Biochemist: Which part of the target does this binder cover?

Structural biologist: It sits on one face made of a helix, a glycine-rich loop beside it and the start of the chain. The helix offers both charged and greasy side chains, while the loop offers mostly exposed backbone. The target is a rhodanese-like domain-containing protein from Devosia sp., and the binder is a nanobody. Every structure here, and every effect on binding, is computed by a structure prediction model that scores the interface; none is a laboratory measurement.

Biochemist: Here are the two starting sequences, each numbered sequentially from its first residue, not by an antibody scheme.
Target: MTDLMLPLGEFVAHPDRYVLIDVRDESEFSEQHIAGAIHRPLSMLAAETLRIPDDKLPVAVCGKGGGRSAEAAARLRIAGLHGALWLERGTAGWYQARQGI
Starting nanobody: QVQLVESGGGLVQAGGSLRLSCAASGSTSSIGLIGWYRQAPGKERELVAAILTSLGSTYYADSVKGRFTISRDNAKNTVYLQMNSLKPEDTAVYYCAAAGRYSDDTYWGQGTQVTVSS

Backbone model:
């Protein structure tokens, strides 16, 4: 996890290790999101409003990975959530992997 | 579109210092996070330091805390990485990278080589 990225394969294999935080806008989240993700648009993201269990890591999610989610992960680490990551390929990547079933 | 151009890399003895520069151009108001990654041969790329453009808050990897300082000159749209007390393990290609605040875009520079000899 050298660039704060969580590989999609790791999340798929061990989802219980992570708490997803979808940082996209309300309309994007309402249209499609990964089930169980907490919605916190980037403009409203604050580490103190998150309740992350001690045995889990927060993972920021956007549409394609990088961008907003990379900024979100950095913000969370600066705010003291030192294990914060962002999800490789984002929401689109998650659904593309599921379609391979 | 955002273009990033790094400069300031080179060869330096252990214990020495270098200052890297990253000049940003284009739609620079769309950048939310800008910083430096590095990649040594055979290793994964790692985030070294970053600065949030909105608040100016900074992030540092544990391996560089106390030795490296990131700063920004808003008037020049330029971000700097001051690297002090350099060690051979700091040898890598250093990349400037920027994350869009309104999109999922990430922009990368071409990289600048830093080599620290013992």
């Amino acid at each position: 996890m050298t660039d704060l990225m969580l590989p999609l394969g790791e999340f798929v294999a061990h989802p219980d290790r992570y708490v997803l935080i979808d940082v996209r806008d309300e309309s994007e989240f309402s249209e499609q999101h990964i089930a169980g993700a907490i919605h916190r648009p980037l403009s409203m993201l604050a580490a103190e409003t998150l309740r992350i269990p001690d045995d889990k890591l927060p993972v920021a999610v956007c549409g394609k990975g990088g961008g907003r989610s990379a900024e979100a992960a950095a913000r969370l680490r600066i705010a003291g959530l030192h294990g914060a990551l962002w999800l490789e390929r984002g929401t689109a990547g998650w659904y593309q992997a599921r379609q391979g079933i | 579109q955002v273009q990033l151009v790094e400069s300031g890399g080179g060869l330096v003895q252990a214990g020495g210092s270098l200052r890297l520069s990253c000049a940003a151009s284009g739609s620079t108001s769309s950048i939310g996070l800008i910083g430096w990654y590095r990649q040594a041969p055979g290793k994964e790329r790692e985030l070294v330091a970053a600065i949030l453009t909105s608040l100016g808050s900074t992030y540092y990897a544990d391996s560089v805390k106390g030795r490296f300082t990131i700063s920004r000159d808003n008037a020049k749209n330029t971000v700097y990485l001051q690297m002090n007390s350099l060690k051979p393990e700091d040898t890598a290609v250093y990349y400037c990278a920027a994350a869009g605040r309104y999109s999922d875009d990430t922009y990368w520079g071409q990289g600048t080589q830093v080599t620290v000899s013992s």
Which residues meet at the start?

Structural biologist: On the target, the loop runs from Cys62 to Gly67, and the helix contributes Arg68, Glu71, Ala74, Arg75, Arg77 and Ile78. The binder's CDR3 lies over the loop and Arg68. Leu33 in CDR1 and Leu52, Ser57 and Tyr59 in CDR2 lie along the helix. Framework residues around Leu47 meet the target's Thr2, Asp3 and Leu4.

Biochemist: Round one is Asp104Glu, in CDR3. It keeps the negative charge and lengthens the side chain. What is the effect?

Structural biologist: A large predicted loss, so the parent is unchanged. Asp104 nestles against the target's Cys62, Gly63 and Lys64, its side chain hydrogen-bonds to the backbone of Gly63 and Lys64, and it forms a salt bridge with Arg68. With Glu104, the model no longer places the binder confidently. Since the charge is the same, the extra length is the likely problem.

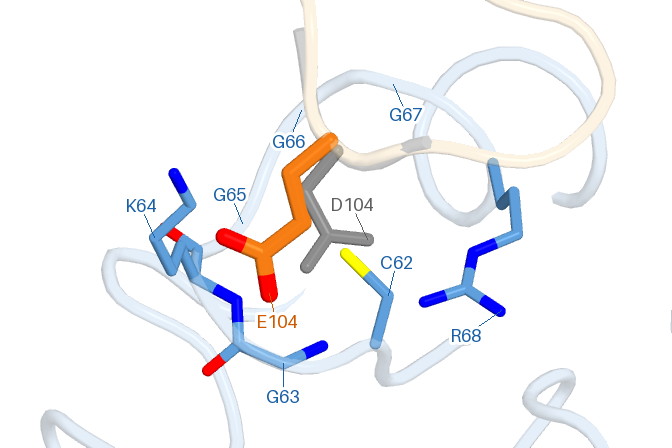
Asp104Glu laid onto the earlier design's pose, with the old side chain in gray, the new one in orange and target residues including Gly63, Lys64 and Arg68 in blue. Dashes in these pictures mark polar contacts in a single prediction; the description keeps to bonds found in a majority of the models.

Biochemist: Round two moves one residue back in CDR3, with Ser103Glu. How does a larger, charged side chain do there?

Structural biologist: It is predicted to bind far worse, and the parent keeps Ser103. That serine pairs backbone to backbone with the target's Arg68. With Glu103, the confident placement is gone. An acid near an arginine sounds attractive, so the likelier difficulty is size: a long side chain may not fit where a small one did.

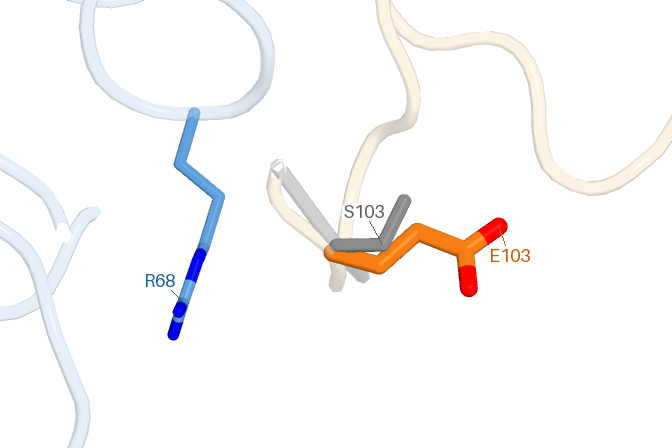
Ser103Glu, with the target's Arg68.

Biochemist: Round three is Asp105Leu, also in CDR3. What follows from trading an acid for a greasy side chain?

Structural biologist: Predicted affinity falls sharply, and the parent stays as it is. Asp105 only grazes the target's Lys64 and Gly67 in this pose, yet with Leu105 the model finds no reliable arrangement. Leucine cannot offer Lys64 a negative charge, which may be part of the reason.

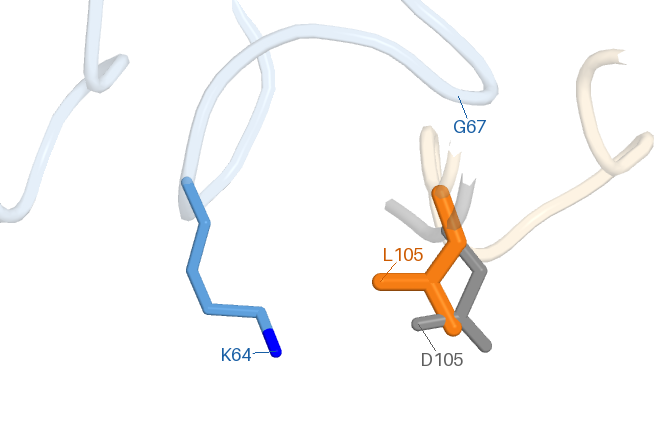
Asp105Leu laid onto the earlier design's pose, with the target's Lys64 and Gly67.

Biochemist: Round four turns to CDR2, with Ser57Val. Does a small hydrophobic residue suit this position?

Structural biologist: No, the mutation is predicted to be strongly deleterious, and Ser57 remains in the parent. Ser57 rests against the target's Ile78, where valine might seem a natural partner. Instead, the model loses confidence in the whole pose. The contacts don't say why; limited room for a bulkier side chain is one possibility.

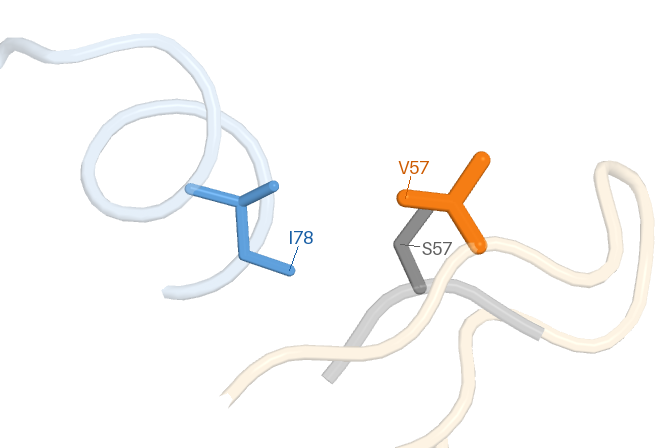
Ser57Val, with the target's Ile78.

Biochemist: Round five stays in CDR2: Tyr59Leu removes an aromatic ring and its hydroxyl. Does that matter?

Structural biologist: It does: this is a predicted gain, and Leu59 enters the parent. Tyr59 lies against the target's Arg77 and Ile78. Leu59 keeps both and also reaches Leu4 and Ala74. A compact aliphatic side chain probably suits this largely greasy patch better than a ring carrying a polar group.

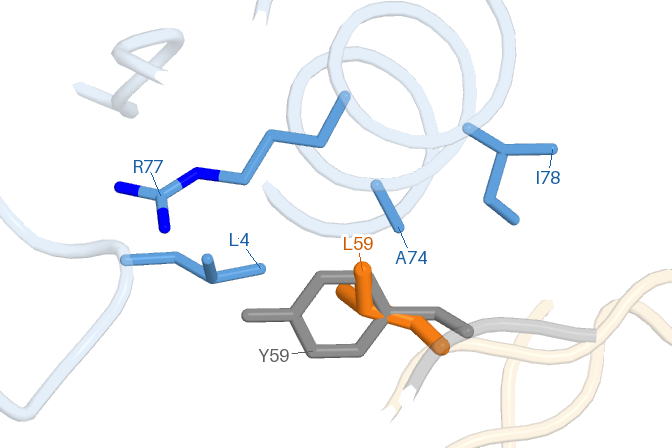
Tyr59Leu, with the target's Leu4, Ala74, Arg77 and Ile78.

Biochemist: Round six, on the parent with Leu59, is Ser54Arg, at another CDR2 position. What does a long, positive side chain do?

Structural biologist: It is predicted to bind far worse, so Ser54 stays. Neither Ser54 nor Arg54 holds a steady contact with the target, so the contacts leave the size of this loss unexplained. The target's Glu71 and Arg75 are both in the neighborhood, one attractive to arginine and one repulsive, so charge gives no clear answer either.

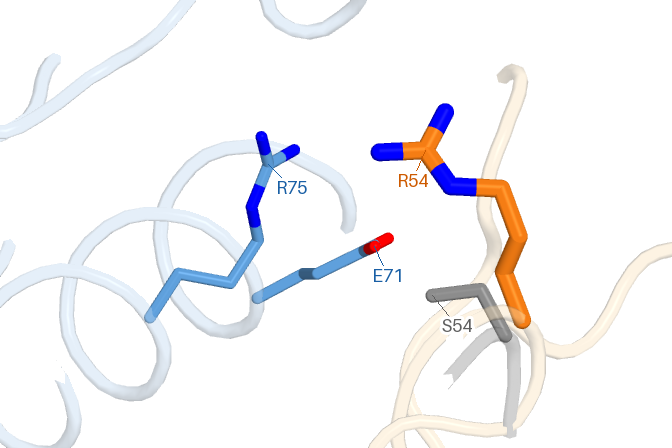
Ser54Arg, with the target's Glu71 and Arg75.

Biochemist: Round seven returns to CDR3 with Asp105Asn, which keeps the shape and removes the charge. How does it fare?

Structural biologist: Worse, by a plain predicted margin, and the parent keeps Asp105. In the current pose, Asp105 forms a salt bridge with the target's Lys64. Asn105 still makes a hydrogen bond to that lysine, but a neutral side chain gives up the charge attraction. That is the likely cost, and it fits the earlier leucine result.

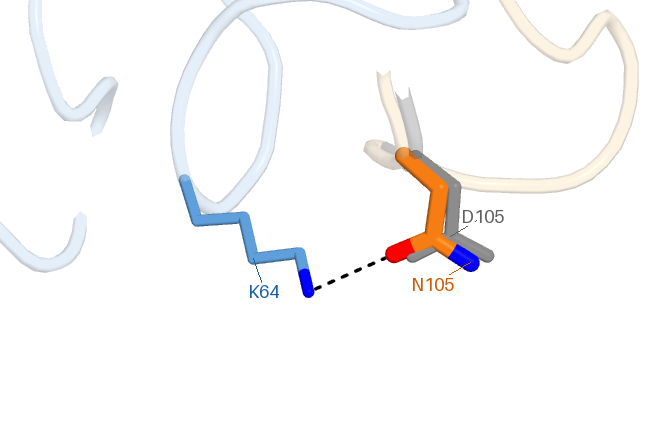
Asp105Asn, with the target's Lys64.

Biochemist: Round eight is Leu59Trp, in CDR2. Can this position use a much larger aromatic side chain?

Structural biologist: Apparently not: the predicted loss is large, and Leu59 stays in the parent. Leu59 touches the target's Leu4, Ala74, Arg77 and Ile78. With Trp59, the model cannot settle on a dependable pose. Tryptophan is hydrophobic enough for such neighbors, so its bulk is the likelier obstacle.

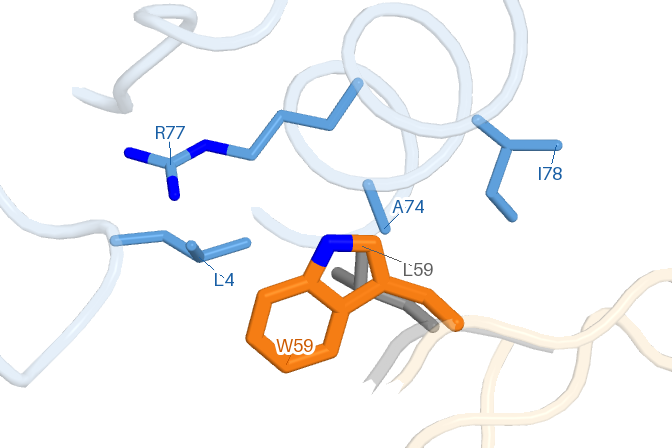
Leu59Trp, with the target's Leu4, Ala74, Arg77 and Ile78.

Biochemist: Round nine is Ser57Phe, also in CDR2. What does a large aromatic ring do here?

Structural biologist: The mutation is predicted to be deleterious, and the parent still carries Ser57. Phe57 keeps the contact with the target's Ile78, but the neighboring Leu59 loses its contacts with Leu4 and Arg77. The ring may be crowding Leu59, so nothing is gained at one position while something is lost at the other.

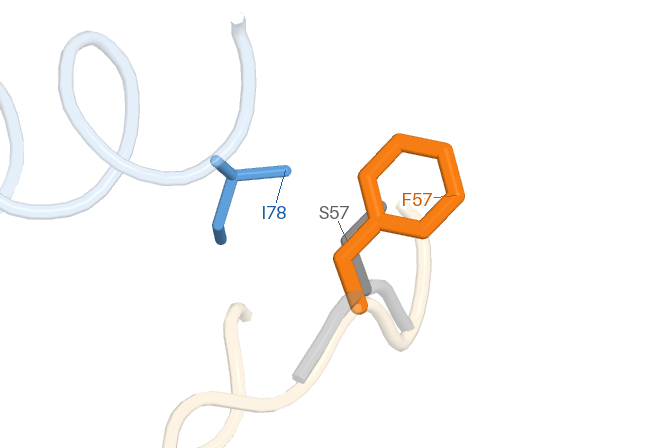
Ser57Phe, with the target's Ile78.

Biochemist: Round ten is Gly100Asp, near the start of CDR3. What comes of adding an acidic side chain where there was none?

Structural biologist: Predicted affinity increases, and Asp100 joins Leu59 in the parent. Gly100 forms a backbone-to-backbone hydrogen bond with the target's Arg68, and Asp100 forms the same one. The new side chain has no target residue close by, so the listed contacts don't explain the gain.

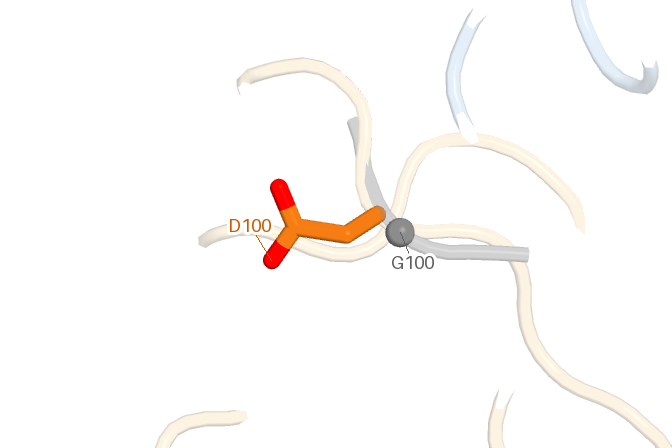
Gly100Asp, with no target residue close enough to be drawn.

Biochemist: Round eleven is Asp100Glu. Is the longer acid equivalent?

Structural biologist: It isn't; the model predicts a loss, and Asp100 remains in the parent. The backbone hydrogen bond with the target's Arg68 survives, so the contacts are again silent. Both side chains are negative, which means charge alone cannot account for the preference. Length is what differs, though how it matters is unclear.

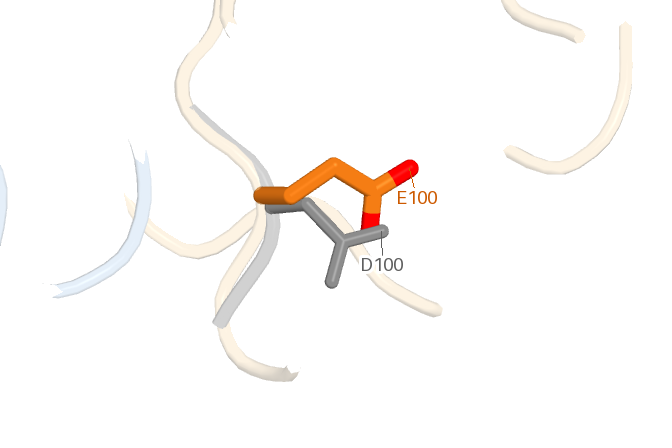
Asp100Glu, with no target residue close enough to be drawn.

Biochemist: Round twelve is Tyr102Phe, in CDR3, which removes only a hydroxyl. Is it missed?

Structural biologist: Hardly: the change is predicted to be neutral, and the parent keeps Tyr102. Either residue just brushes the target's Arg68. The hydroxyl probably contributes little to this interface.

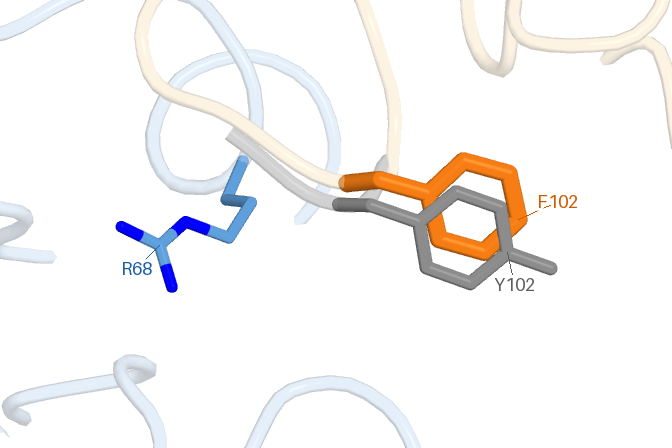
Tyr102Phe, with the target's Arg68.

Biochemist: Round thirteen is Arg101Pro, in the same loop. What happens when a long, charged side chain becomes a short, rigid one?

Structural biologist: Binding is predicted to be far worse, so Arg101 stays. Arg101 lies against the target's Glu71. Pro101 makes only glancing contact with Leu42, Arg68 and Glu71. Proline has no polar side-chain group to offer the acidic Glu71, which may explain part of the loss.

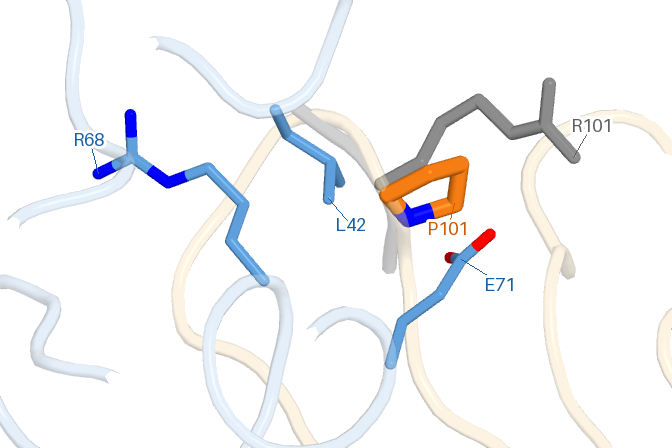
Arg101Pro, with the target's Leu42, Arg68 and Glu71.

Biochemist: Round fourteen goes to CDR1, with Gly32Arg. Could a positive side chain be useful there?

Structural biologist: The model says otherwise, with a large predicted loss, and the parent retains Gly32. This glycine lies at the edge of the target's Glu71, which could in principle attract an arginine. Yet with Arg32 the pose is no longer confident. The likely trouble is fitting a long side chain where there was none.

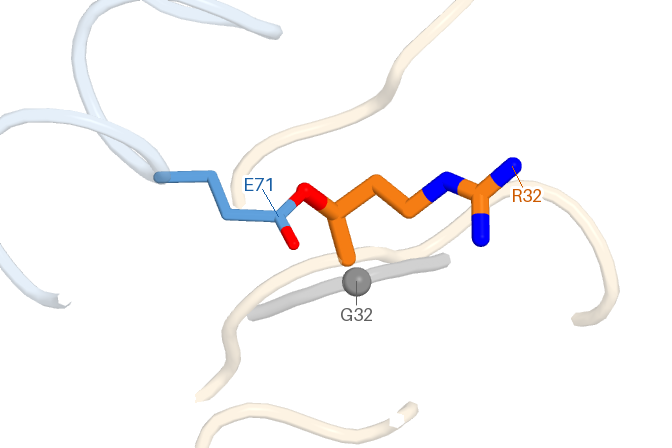
Gly32Arg, with the target's Glu71.

Biochemist: Round fifteen is Arg101His, back in CDR3. How does a shorter, aromatic but still polar side chain compare with arginine?

Structural biologist: It is predicted to bind better, and His101 becomes part of the parent. Where Arg101 only lies against the target's Glu71, His101 also hydrogen-bonds to it and reaches Leu42. Histidine pairs a flat ring with polar nitrogens, so it can plausibly serve a greasy neighbor and an acidic one together.

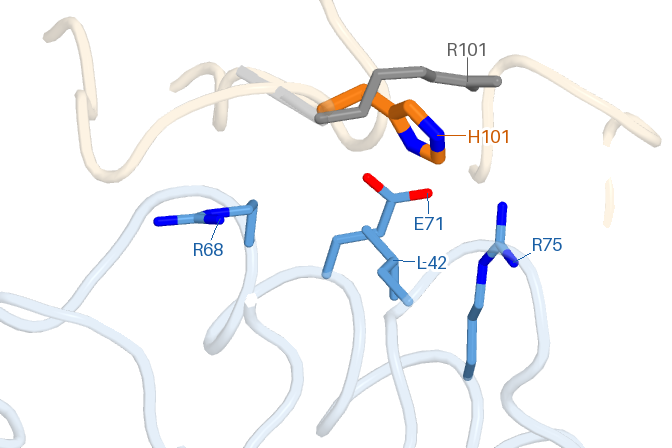
Arg101His, with the target's Leu42, Arg68, Glu71 and Arg75.

Biochemist: Round sixteen is Ser54Tyr, in CDR2. What does a bulky but uncharged side chain do at this position?

Structural biologist: It brings a large predicted loss, and Ser54 stays in the parent. Tyr54 has no steady contact with the target, but CDR3 changes its grip. Asp100 and Ser103 lose their backbone hydrogen bonds with Arg68, and Asp104 loses the one to the backbone of Lys64. New hydrogen bonds from Asp104 to the backbone of Arg68 and from Thr106 to that of Gly66 evidently don't compensate. Arginine also fails here, so bulk is a reasonable suspect for both.

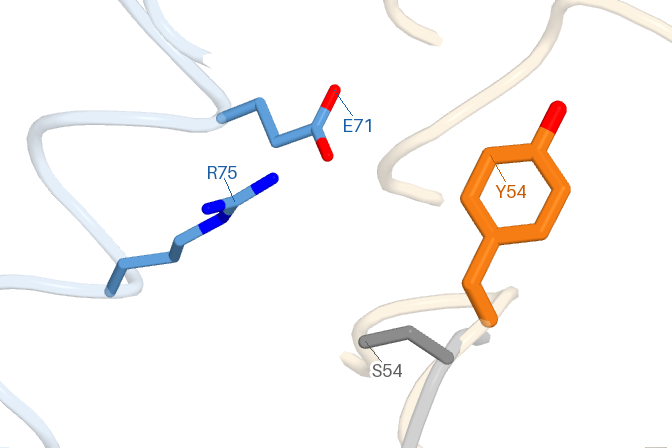
Ser54Tyr, with the target's Glu71 and Arg75.

Biochemist: Which design stands as the overall best, and how does it compare with the start?

Structural biologist: The best is the parent carrying Tyr59Leu, Gly100Asp and Arg101His. It is predicted to bind far better than the starting design, in a pose the model holds with confidence.
Final nanobody: QVQLVESGGGLVQAGGSLRLSCAASGSTSSIGLIGWYRQAPGKERELVAAILTSLGSTLYADSVKGRFTISRDNAKNTVYLQMNSLKPEDTAVYYCAAADHYSDDTYWGQGTQVTVSS

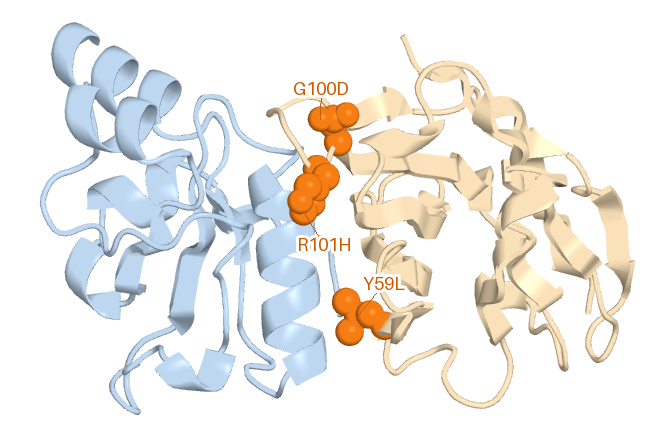
The whole final complex, with the target in pale blue, the binder in pale orange and the side chains that differ from the start as orange spheres.

Biochemist: What, then, does this target want from a binder?

Structural biologist: The predictions favor a CDR3 that reads the glycine-rich loop closely. Position 104 wants aspartate, short and negative, to meet the backbone of Gly63 and Lys64 and the charge of Arg68; glutamate is too costly. Position 105 also wants an acid, facing Lys64, since both asparagine and leucine lose. Position 103 favors a small residue that leaves its backbone pairing with Arg68 undisturbed, although glutamate is the only alternative tried.

Position 101 favors a side chain that can engage Glu71 and Leu42 together: histidine does better than arginine, and proline does badly. At 100, aspartate is preferred to both glycine and glutamate, for reasons the contacts don't reveal.

Biochemist: And along the helix?

Structural biologist: There the predictions favor modest, greasy contact. Leucine at 59 suits Ala74, Arg77 and Ile78 better than tyrosine or tryptophan. Leu33 and Leu52 add similar contacts, though neither is varied here. Positions 54 and 57 are best left as serine, because every larger replacement tried is predicted to weaken binding. The same caution applies to Gly32, where only arginine is tested.

The main thing to avoid is added bulk in this close-fitting interface, even when its charge or greasiness looks right for the nearest target residue. Tyr102 is more forgiving, at least toward phenylalanine. All of this describes what the model prefers; whether any of these nanobodies truly binds remains unknown.